Interviewer: The target is tellurite resistance protein TerB from Cytophagales, possibly a single domain of it.

Target sequence: MLDFQKKKQLGILVKIAMVDDEFADEERATIAKISSRYGATPQELEEIINSPTINESLAPMTMVEKMNFMMDCMLVILADNMVTSSEEYFARQIAGKLGFRQEVIAFLIENKEVERDQMRELMIPYLIPGH

Starting nanobody, numbered sequentially: EVQLQESGGGLVQAGGSLRLSCAASGSISSNYVMGWYRQAPGKQREVVAVIFPDGSLYYVDSVKGRFTISRDNAKNTVYLQMNSLKPEDTAVYYCNVIFPGPNPRAEWGKGTLVTVSS

In silico complex, binder last:
């Protein structure tokens, strides 16, 4: 069962996946894996996919939650090893709202093979102090 | 090349205090991000406190108001003052330095054990 914060986050991931066109198979599989980790039922995921209402106001997040969510955004974007300009644009907007320098997106793309725990550590310099 | 060494860990009663030190060998640029992390048995390593080059600080909520990170650039040393210690603070504490340049990487210390007895 999704909490309110995770429901908002999953909605944003779905919007990223759908930004240019239909929901690609690789992106759909990636979102299904993430939704399972979030504790979503298949029914909850389908509801979000069919009616992706996104509240752009995310609840306050810890430093670790911001990094985890940003990495999940990049998992969706990189699901088929291709990045569209629309996906990159939305990712940069999300990074800004979370308090990351926009350069974090290029960094994450260039370092997509880095293990998740290690990547979280390497993302810290991209946080904007006081945001 | 930078090598990091933590010290100051040990056994302490709940409510007590410890001060951890992390000495860096070699020259450290003023652009480095330094921090303290901890890992309890069977858990993932978590960030505790970070000090940015401009003096900005981050603390995980569970230590806010109890722990203070500081840096002495002349001694190439970062500190973690830990007050009002709780059994939940028991962990191996690691310091690190993160190099944010075009080849970003993290250098880690070997860790120092902190045990807080109830």
């Amino acid at each position: 069962m999704l909490d309110f914060q995770k429901k908002k986050q999953l909605g944003i991931l779905v919007k990223i996946a759908m930004v240019d066109d239909e929901f690609a198979d690789e992106e759909r599989a990636t979102i299904a894996k993430i939704s399972s980790r979030y504790g979503a039922t298949p029914q909850e995921l389908e509801e979000i996919i069919n009616s992706p209402t996104i509240n752009e106001s995310l609840a306050p997040m810890t430093m670790v939650e911001k990094m985890n969510f940003m990495m999940d955004c990049m998992l969706v974007i990189l699901a088929d090893n291709m990045v569209t300009s629309s996906e990159e644009y939305f990712a940069r907007q999300i990074a800004g709202k979370l308090g990351f320098r926009q350069e974090v997106i290029a960094f994450l793309i260039e370092n997509k093979e880095v293990e998740r725990d290690q990547m979280r550590e390497l993302m810290i310099p991209y946080l904007i102090p006081g945001h | 090349e930078v090598q990091l060494q933590e010290s100051g860990g040990g056994l302490v009663q709940a409510g007590g205090s410890l001060r951890l030190s992390c000495a860096a060998s070699g020259s450290i640029s003023s652009n480095y991000v330094m921090g303290w992390y901890r890992q309890a048995p069977g858990k993932q390593r978590e960030v505790v406190a970070v000090i940015f080059p401009d003096g900005s600080l981050y603390y995980v909520d569970s230590v806010k108001g109890r722990f203070t990170i500081s840096r002495d650039n002349a001694k190439n040393t970062v500190y973690l003052q830990m007050n009002s210690l709780k059994p939940e603070d028991t962990a191996v504490y690691y310091c690190n330095v993160i190099f944010p340049g075009p080849n970003p990487r993290a250098e880690w210390g070997k860790g120092t054990l902190v045990t807080v007895s109830s």

Designer: Every structure and binding outcome here is computed rather than measured.

Interviewer: Does p.Leu57Ser compromise recognition of the target?

Designer: No, predicted recognition improves, and this mutant becomes the current lead. Neither side chain at this CDR2 position touches the target steadily, so the effect is probably indirect. Elsewhere, the binder's Ile98 gains contact with target Leu122.

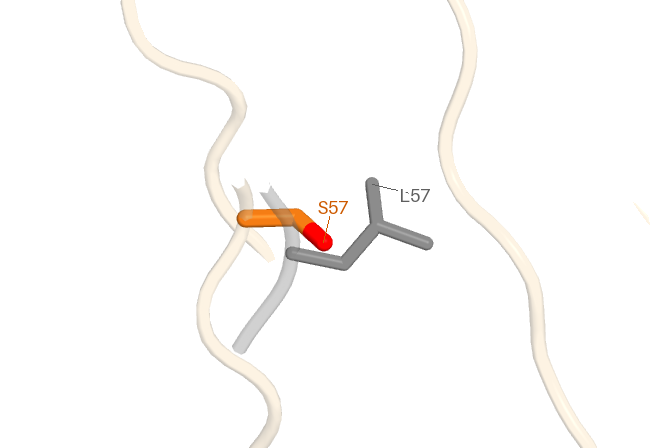
The p.Leu57Ser site, old side chain gray and new orange, with no target residue (blue in close-ups) near enough to draw. In every panel, a dashed line is a polar contact in that particular model; only those that persist from model to model count as bonds in the text.

Interviewer: Does p.Val33Ala + p.Ser57Ile + p.Pro104Ala strengthen the binder's hold?

Designer: No, predicted binding is far weaker, with no reliable placement on the target. In the current lead, CDR1's Val33 meets target Pro125, and CDR3's Pro104 meets target Phe107, Asn111 and Leu122. Alanines may leave gaps there, but the three substitutions cannot be separated.

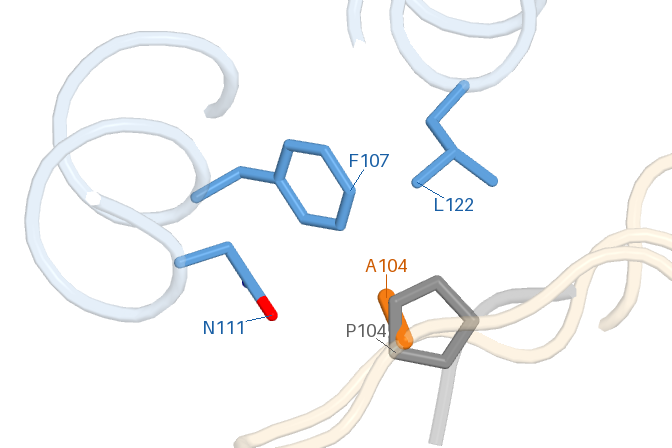
p.Pro104Ala beside target Phe107, Asn111 and Leu122.

Interviewer: Is p.Phe52Asn + p.Ser56Pro + p.Gly101Leu harmful or helpful to the complex?

Designer: Very harmful in the prediction, which yields no trustworthy arrangement. CDR2's Phe52 normally covers target Ile124, Leu127 and Pro129, a nonpolar patch that small, polar asparagine would probably suit poorly. Ser56 only grazes Pro129 and Gly101 has no steady partner, but replacing them could distort their loops.

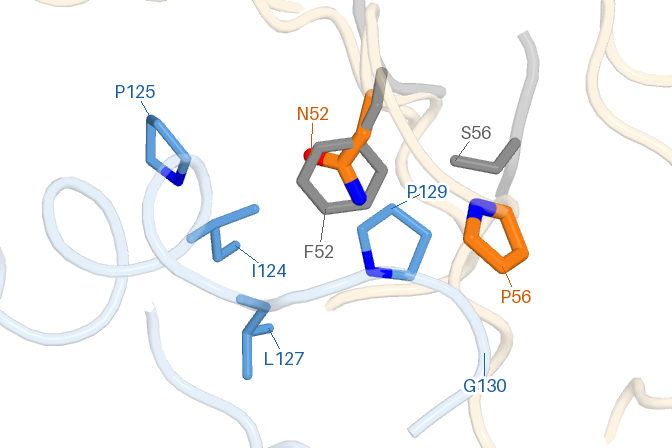
p.Phe52Asn and p.Ser56Pro laid onto the earlier pose, near target Ile124, Pro125, Leu127 and Pro129.

Interviewer: Is the nanobody a worse binder than the current lead after p.Arg105Val?

Designer: Yes, it is expected to bind worse. Arg105 in CDR3 brushes target Leu122, whereas valine makes no lasting contact. Binder Gln44 gains a hydrogen bond to target Asp117, but Phe52 loses target Leu127 and Ile98 loses Leu122, suggesting a shift that costs nonpolar packing.

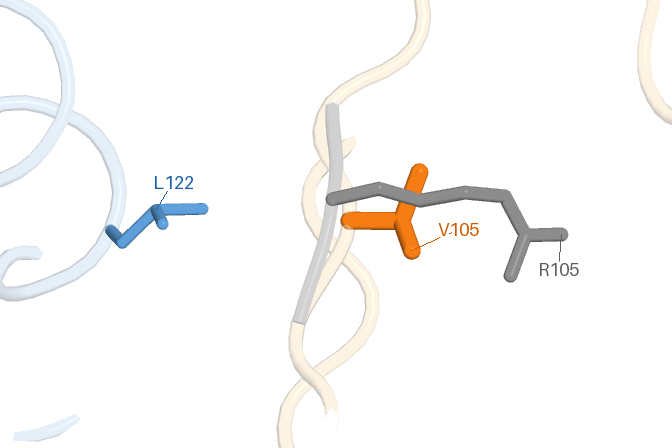
p.Arg105Val near target Leu122.

Interviewer: Does p.Phe52Trp compromise recognition?

Designer: No, modelled recognition improves, making this the current lead. Tryptophan keeps phenylalanine's contacts with target Ile124, Leu127 and Pro129, adds Pro125, and hydrogen-bonds to that proline's backbone. Its larger ring system, which carries an NH donor, plausibly fits this patch more fully.

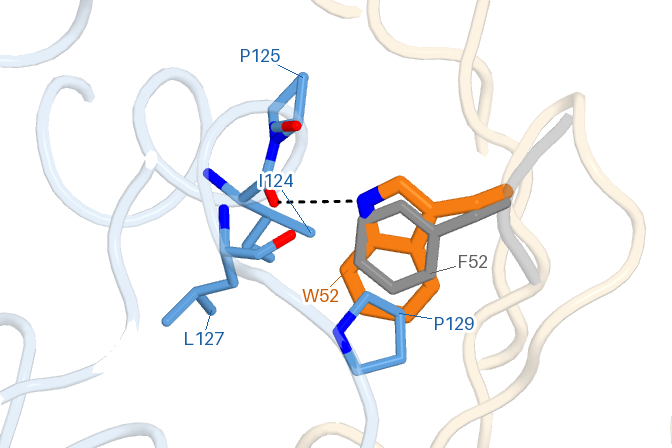
p.Phe52Trp with target Ile124, Pro125, Leu127 and Pro129.

Interviewer: Does p.Tyr32Asn strengthen binding?

Designer: No, predicted binding stays roughly level, so Tyr32 remains. Neither residue at this CDR1 position engages the target steadily. Binder Val50 loses target Ile124 and Trp52 loses its hydrogen bond, so that bond may not be tryptophan's main advantage.

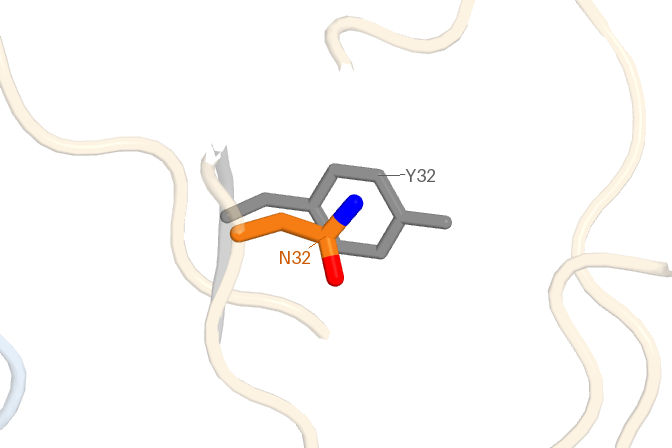
p.Tyr32Asn, with no target residue close enough to draw.

Interviewer: Is p.Val33Ile + p.Ser57Arg + p.Pro104Thr harmful or helpful?

Designer: It is predicted to be severely harmful, leaving no credible binding mode. In the current lead, Val33 rests on target Pro125, Ser57 skims target Pro129, and Pro104 lies against target Phe107 and Leu122. Losing proline's rigidity or adding bulky, charged arginine could each be responsible.

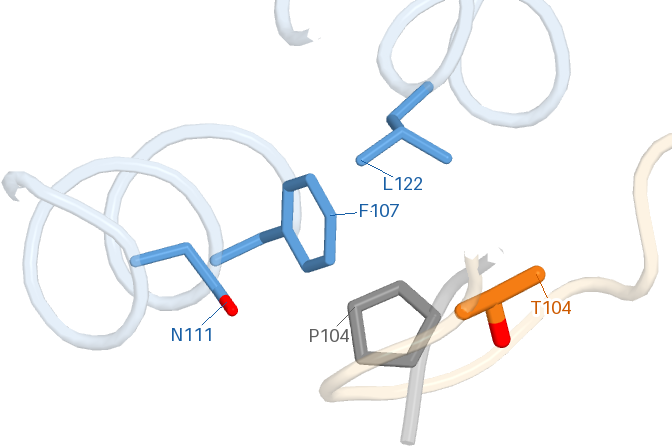
p.Pro104Thr beside target Phe107, Asn111 and Leu122.

Interviewer: Does p.Tyr58Phe make a worse binder than the current lead?

Designer: Yes, computed binding is worse. This CDR2 residue loses only its hydroxyl and still meets target Met63, while binder Tyr37 gains contact with target Ile124. The contacts don't explain the decline.

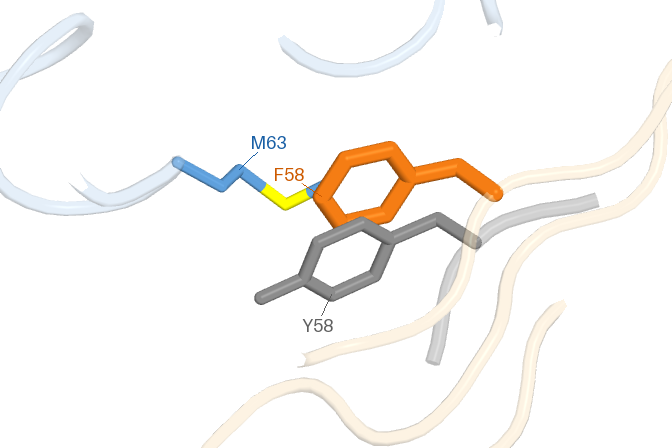
p.Tyr58Phe beside target Met63.

Interviewer: Does p.Trp52Met + p.Pro104Met + p.Arg105Gln compromise recognition?

Designer: Yes, predicted recognition suffers badly, and no dependable complex emerges. The mutant gives up the broad ring covering target Ile124, Pro125, Leu127 and Pro129, the proline against target Phe107, and arginine's light touch on target Leu122. Flexible methionines may replace rings poorly, though no substitution is isolated.

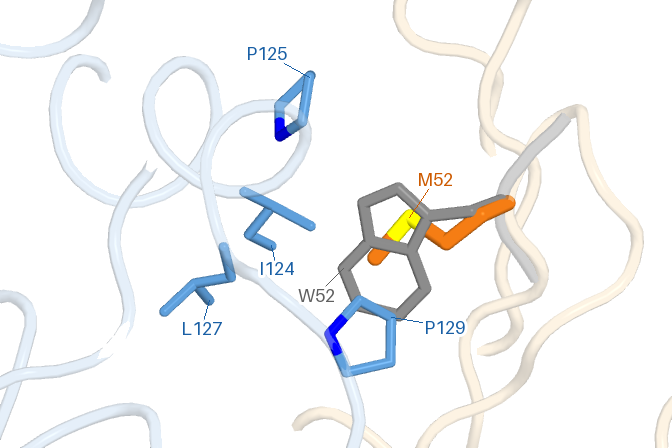
p.Trp52Met laid onto the earlier pose, with target Ile124, Pro125, Leu127 and Pro129.

Interviewer: Does p.Tyr58Gln strengthen the hold on the target?

Designer: No, modelled binding is about the same, and the current lead stands. Glutamine leans on target Met63 as tyrosine does, so an aromatic ring seems unnecessary here.

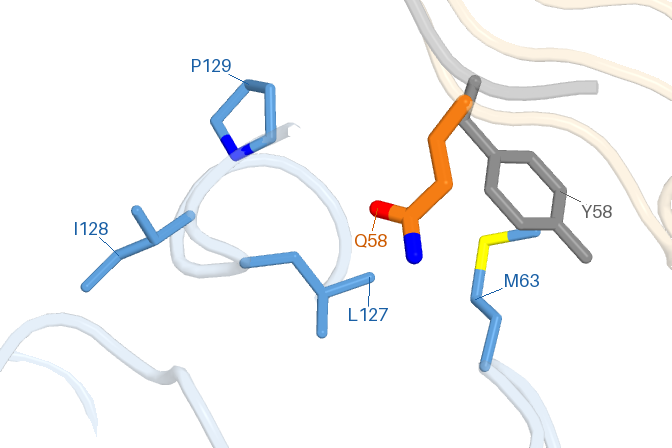
p.Tyr58Gln near target Met63, Leu127, Ile128 and Pro129.

Interviewer: Is p.Val33Met + p.Ser56Ile + p.Pro104Gln harmful or helpful?

Designer: Very harmful, the prediction says, with no convincing way to dock. Val33 normally meets target Pro125, Ser56 target Pro129, and Pro104 target Phe107 and Leu122. Larger side chains might crowd these sites, and losing proline might loosen CDR3.

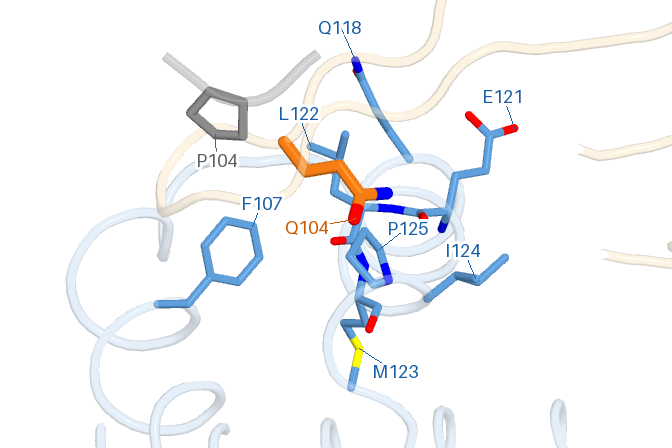
p.Pro104Gln laid onto the earlier pose, near target Phe107, Glu121, Leu122 and Pro125.

Interviewer: Is binding worse than the current lead's after p.Tyr58Met + p.Pro100Val + p.Asn103Arg?

Designer: No, it is predicted to be better, and all three carry forward. Met58 keeps tyrosine's contact with target Met63 and also reaches Leu127 and Pro129. In CDR3, Val100 meets target Pro125 as proline does, and neither Asn103 nor Arg103 has a steady partner. Methionine's flexible, nonpolar reach is a plausible explanation, but the credit belongs to the set.

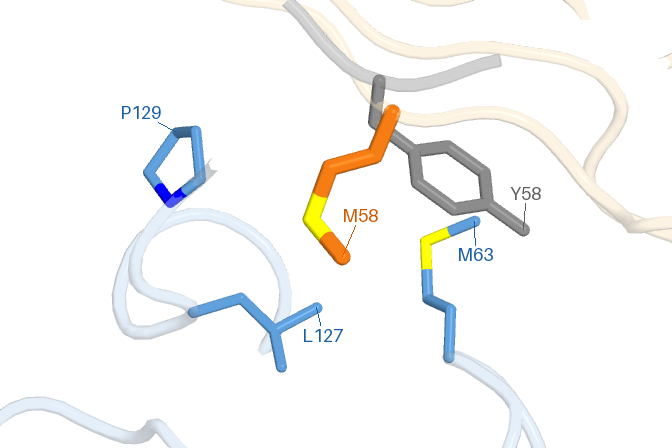
p.Tyr58Met with target Met63, Leu127 and Pro129.

Interviewer: Does p.Val33Met alone compromise recognition?

Designer: No, predicted recognition is essentially unaffected, and Val33 stays. Methionine keeps target Pro125 and adds Ile124, while binder Ile98 loses target Leu122, perhaps an even trade. This suggests methionine alone does not explain the failure of the earlier triple mutant containing it, although the background differs.

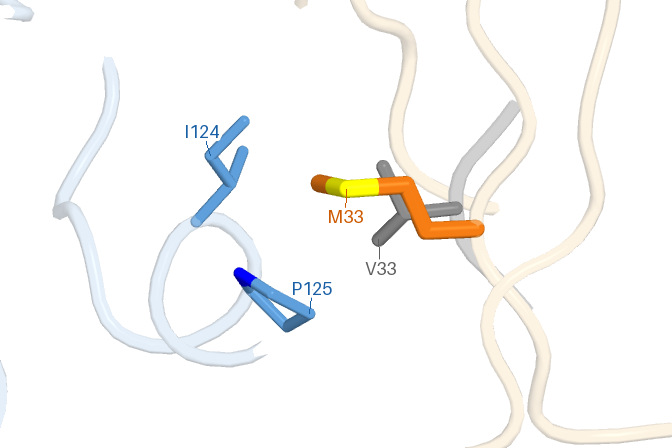
p.Val33Met beside target Ile124 and Pro125.

Interviewer: Does p.Val50Ile strengthen binding?

Designer: No, expected binding hardly moves, so it isn't kept. Both side chains at this CDR2 position sit against target Ile124, which binder Tyr37 now touches too. The extra carbon apparently fits without adding much.

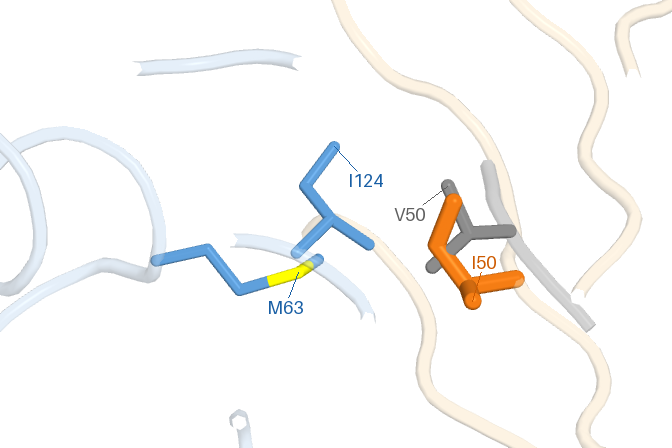
p.Val50Ile near target Met63 and Ile124.

Interviewer: Is p.Val33Thr + p.Pro104Arg + p.Arg105Tyr harmful or helpful?

Designer: Harmful, as modelled. Thr33 retains target Pro125, and Tyr105 grazes target Leu122 as arginine does. Arg104 keeps target Phe107 and adds Leu122 and Tyr126, hydrogen-bonding to the latter. In the framework, Tyr37 gains target Glu121 and Ile124, and Val47 gains Ile124. These gains don't explain the result; burying polar groups or loosening CDR3 may outweigh them.

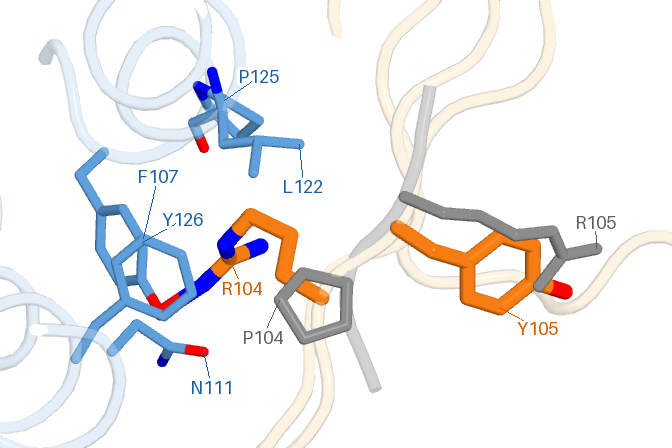
p.Pro104Arg and p.Arg105Tyr with target Phe107, Leu122 and Tyr126.

Interviewer: Does p.Tyr59Asp + p.Ile98Pro + p.Arg105Thr give a worse binder than the current lead?

Designer: Yes, far worse by prediction, with no reliable docked structure. CDR3's Ile98 normally packs against target Leu122 and Pro125, while CDR2's Tyr59 just brushes target Met63, and Arg105 target Leu122. Proline could disrupt the backbone at the base of CDR3, but the other substitutions may contribute.

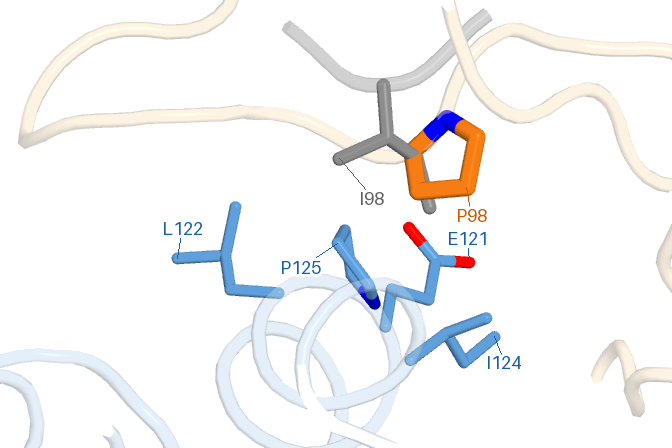
p.Ile98Pro near target Glu121, Leu122, Ile124 and Pro125.

Interviewer: Does p.Ile98Tyr compromise recognition?

Designer: Yes, predicted recognition falls sharply. Tyrosine keeps target Pro125 and hydrogen-bonds to the backbone of target Glu121, but loses Leu122. Binder Gln44 gains a hydrogen bond to target Asp117, while Val33 loses Pro125. The ring is probably too bulky here, displacing packing that the new bonds cannot replace.

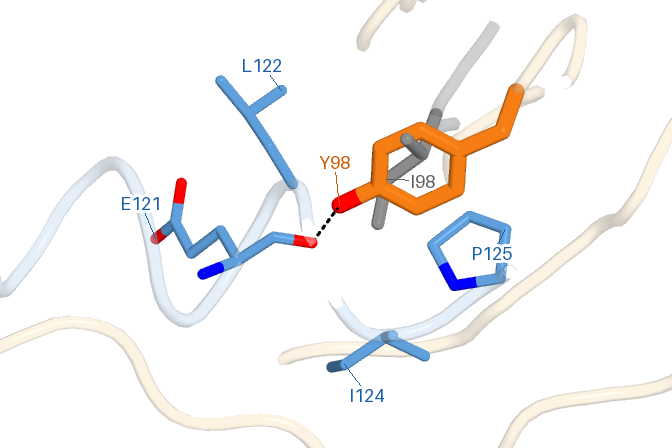
p.Ile98Tyr with target Glu121, Leu122, Ile124 and Pro125.

Interviewer: Which design is best overall?

Designer: The one carrying p.Phe52Trp + p.Leu57Ser + p.Tyr58Met + p.Pro100Val + p.Asn103Arg. It is predicted to bind far better than the starting nanobody, with moderate confidence in its interface.

Final sequence: EVQLQESGGGLVQAGGSLRLSCAASGSISSNYVMGWYRQAPGKQREVVAVIWPDGSSMYVDSVKGRFTISRDNAKNTVYLQMNSLKPEDTAVYYCNVIFVGPRPRAEWGKGTLVTVSS

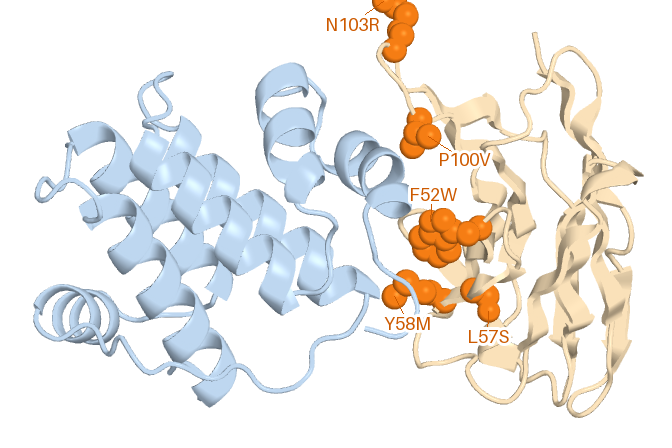
The final complex, target pale blue and binder pale orange, with side chains that differ from the start as orange spheres.

Interviewer: What does this target want from a binder?

Designer: The predictions favor nonpolar coverage of the target's helical Leu122, Ile124 and Pro125 and its loop residues Leu127 and Pro129. On the binder, that means a broad aromatic at 52, preferably tryptophan, a compact aliphatic such as isoleucine at 98, and valines at 33, 50 and 100. Methionine at 33 or isoleucine at 50 is tolerated. Met58 spans from the loop to target Met63, though its benefit appears only in combination, and serine beats leucine at 57.

Framework residues complete the interface: Arg45 forms a salt bridge with target Glu121, Trp108 packs against the same residue, and Val47 meets target Met63. None is varied here.

The predictions also favor keeping Pro104 against target Phe107, since every mutant replacing it fares worse, albeit always alongside other substitutions. They argue against tyrosine at 98, phenylalanine at 58, valine at 105, and trading nonpolar packing for extra hydrogen bonds.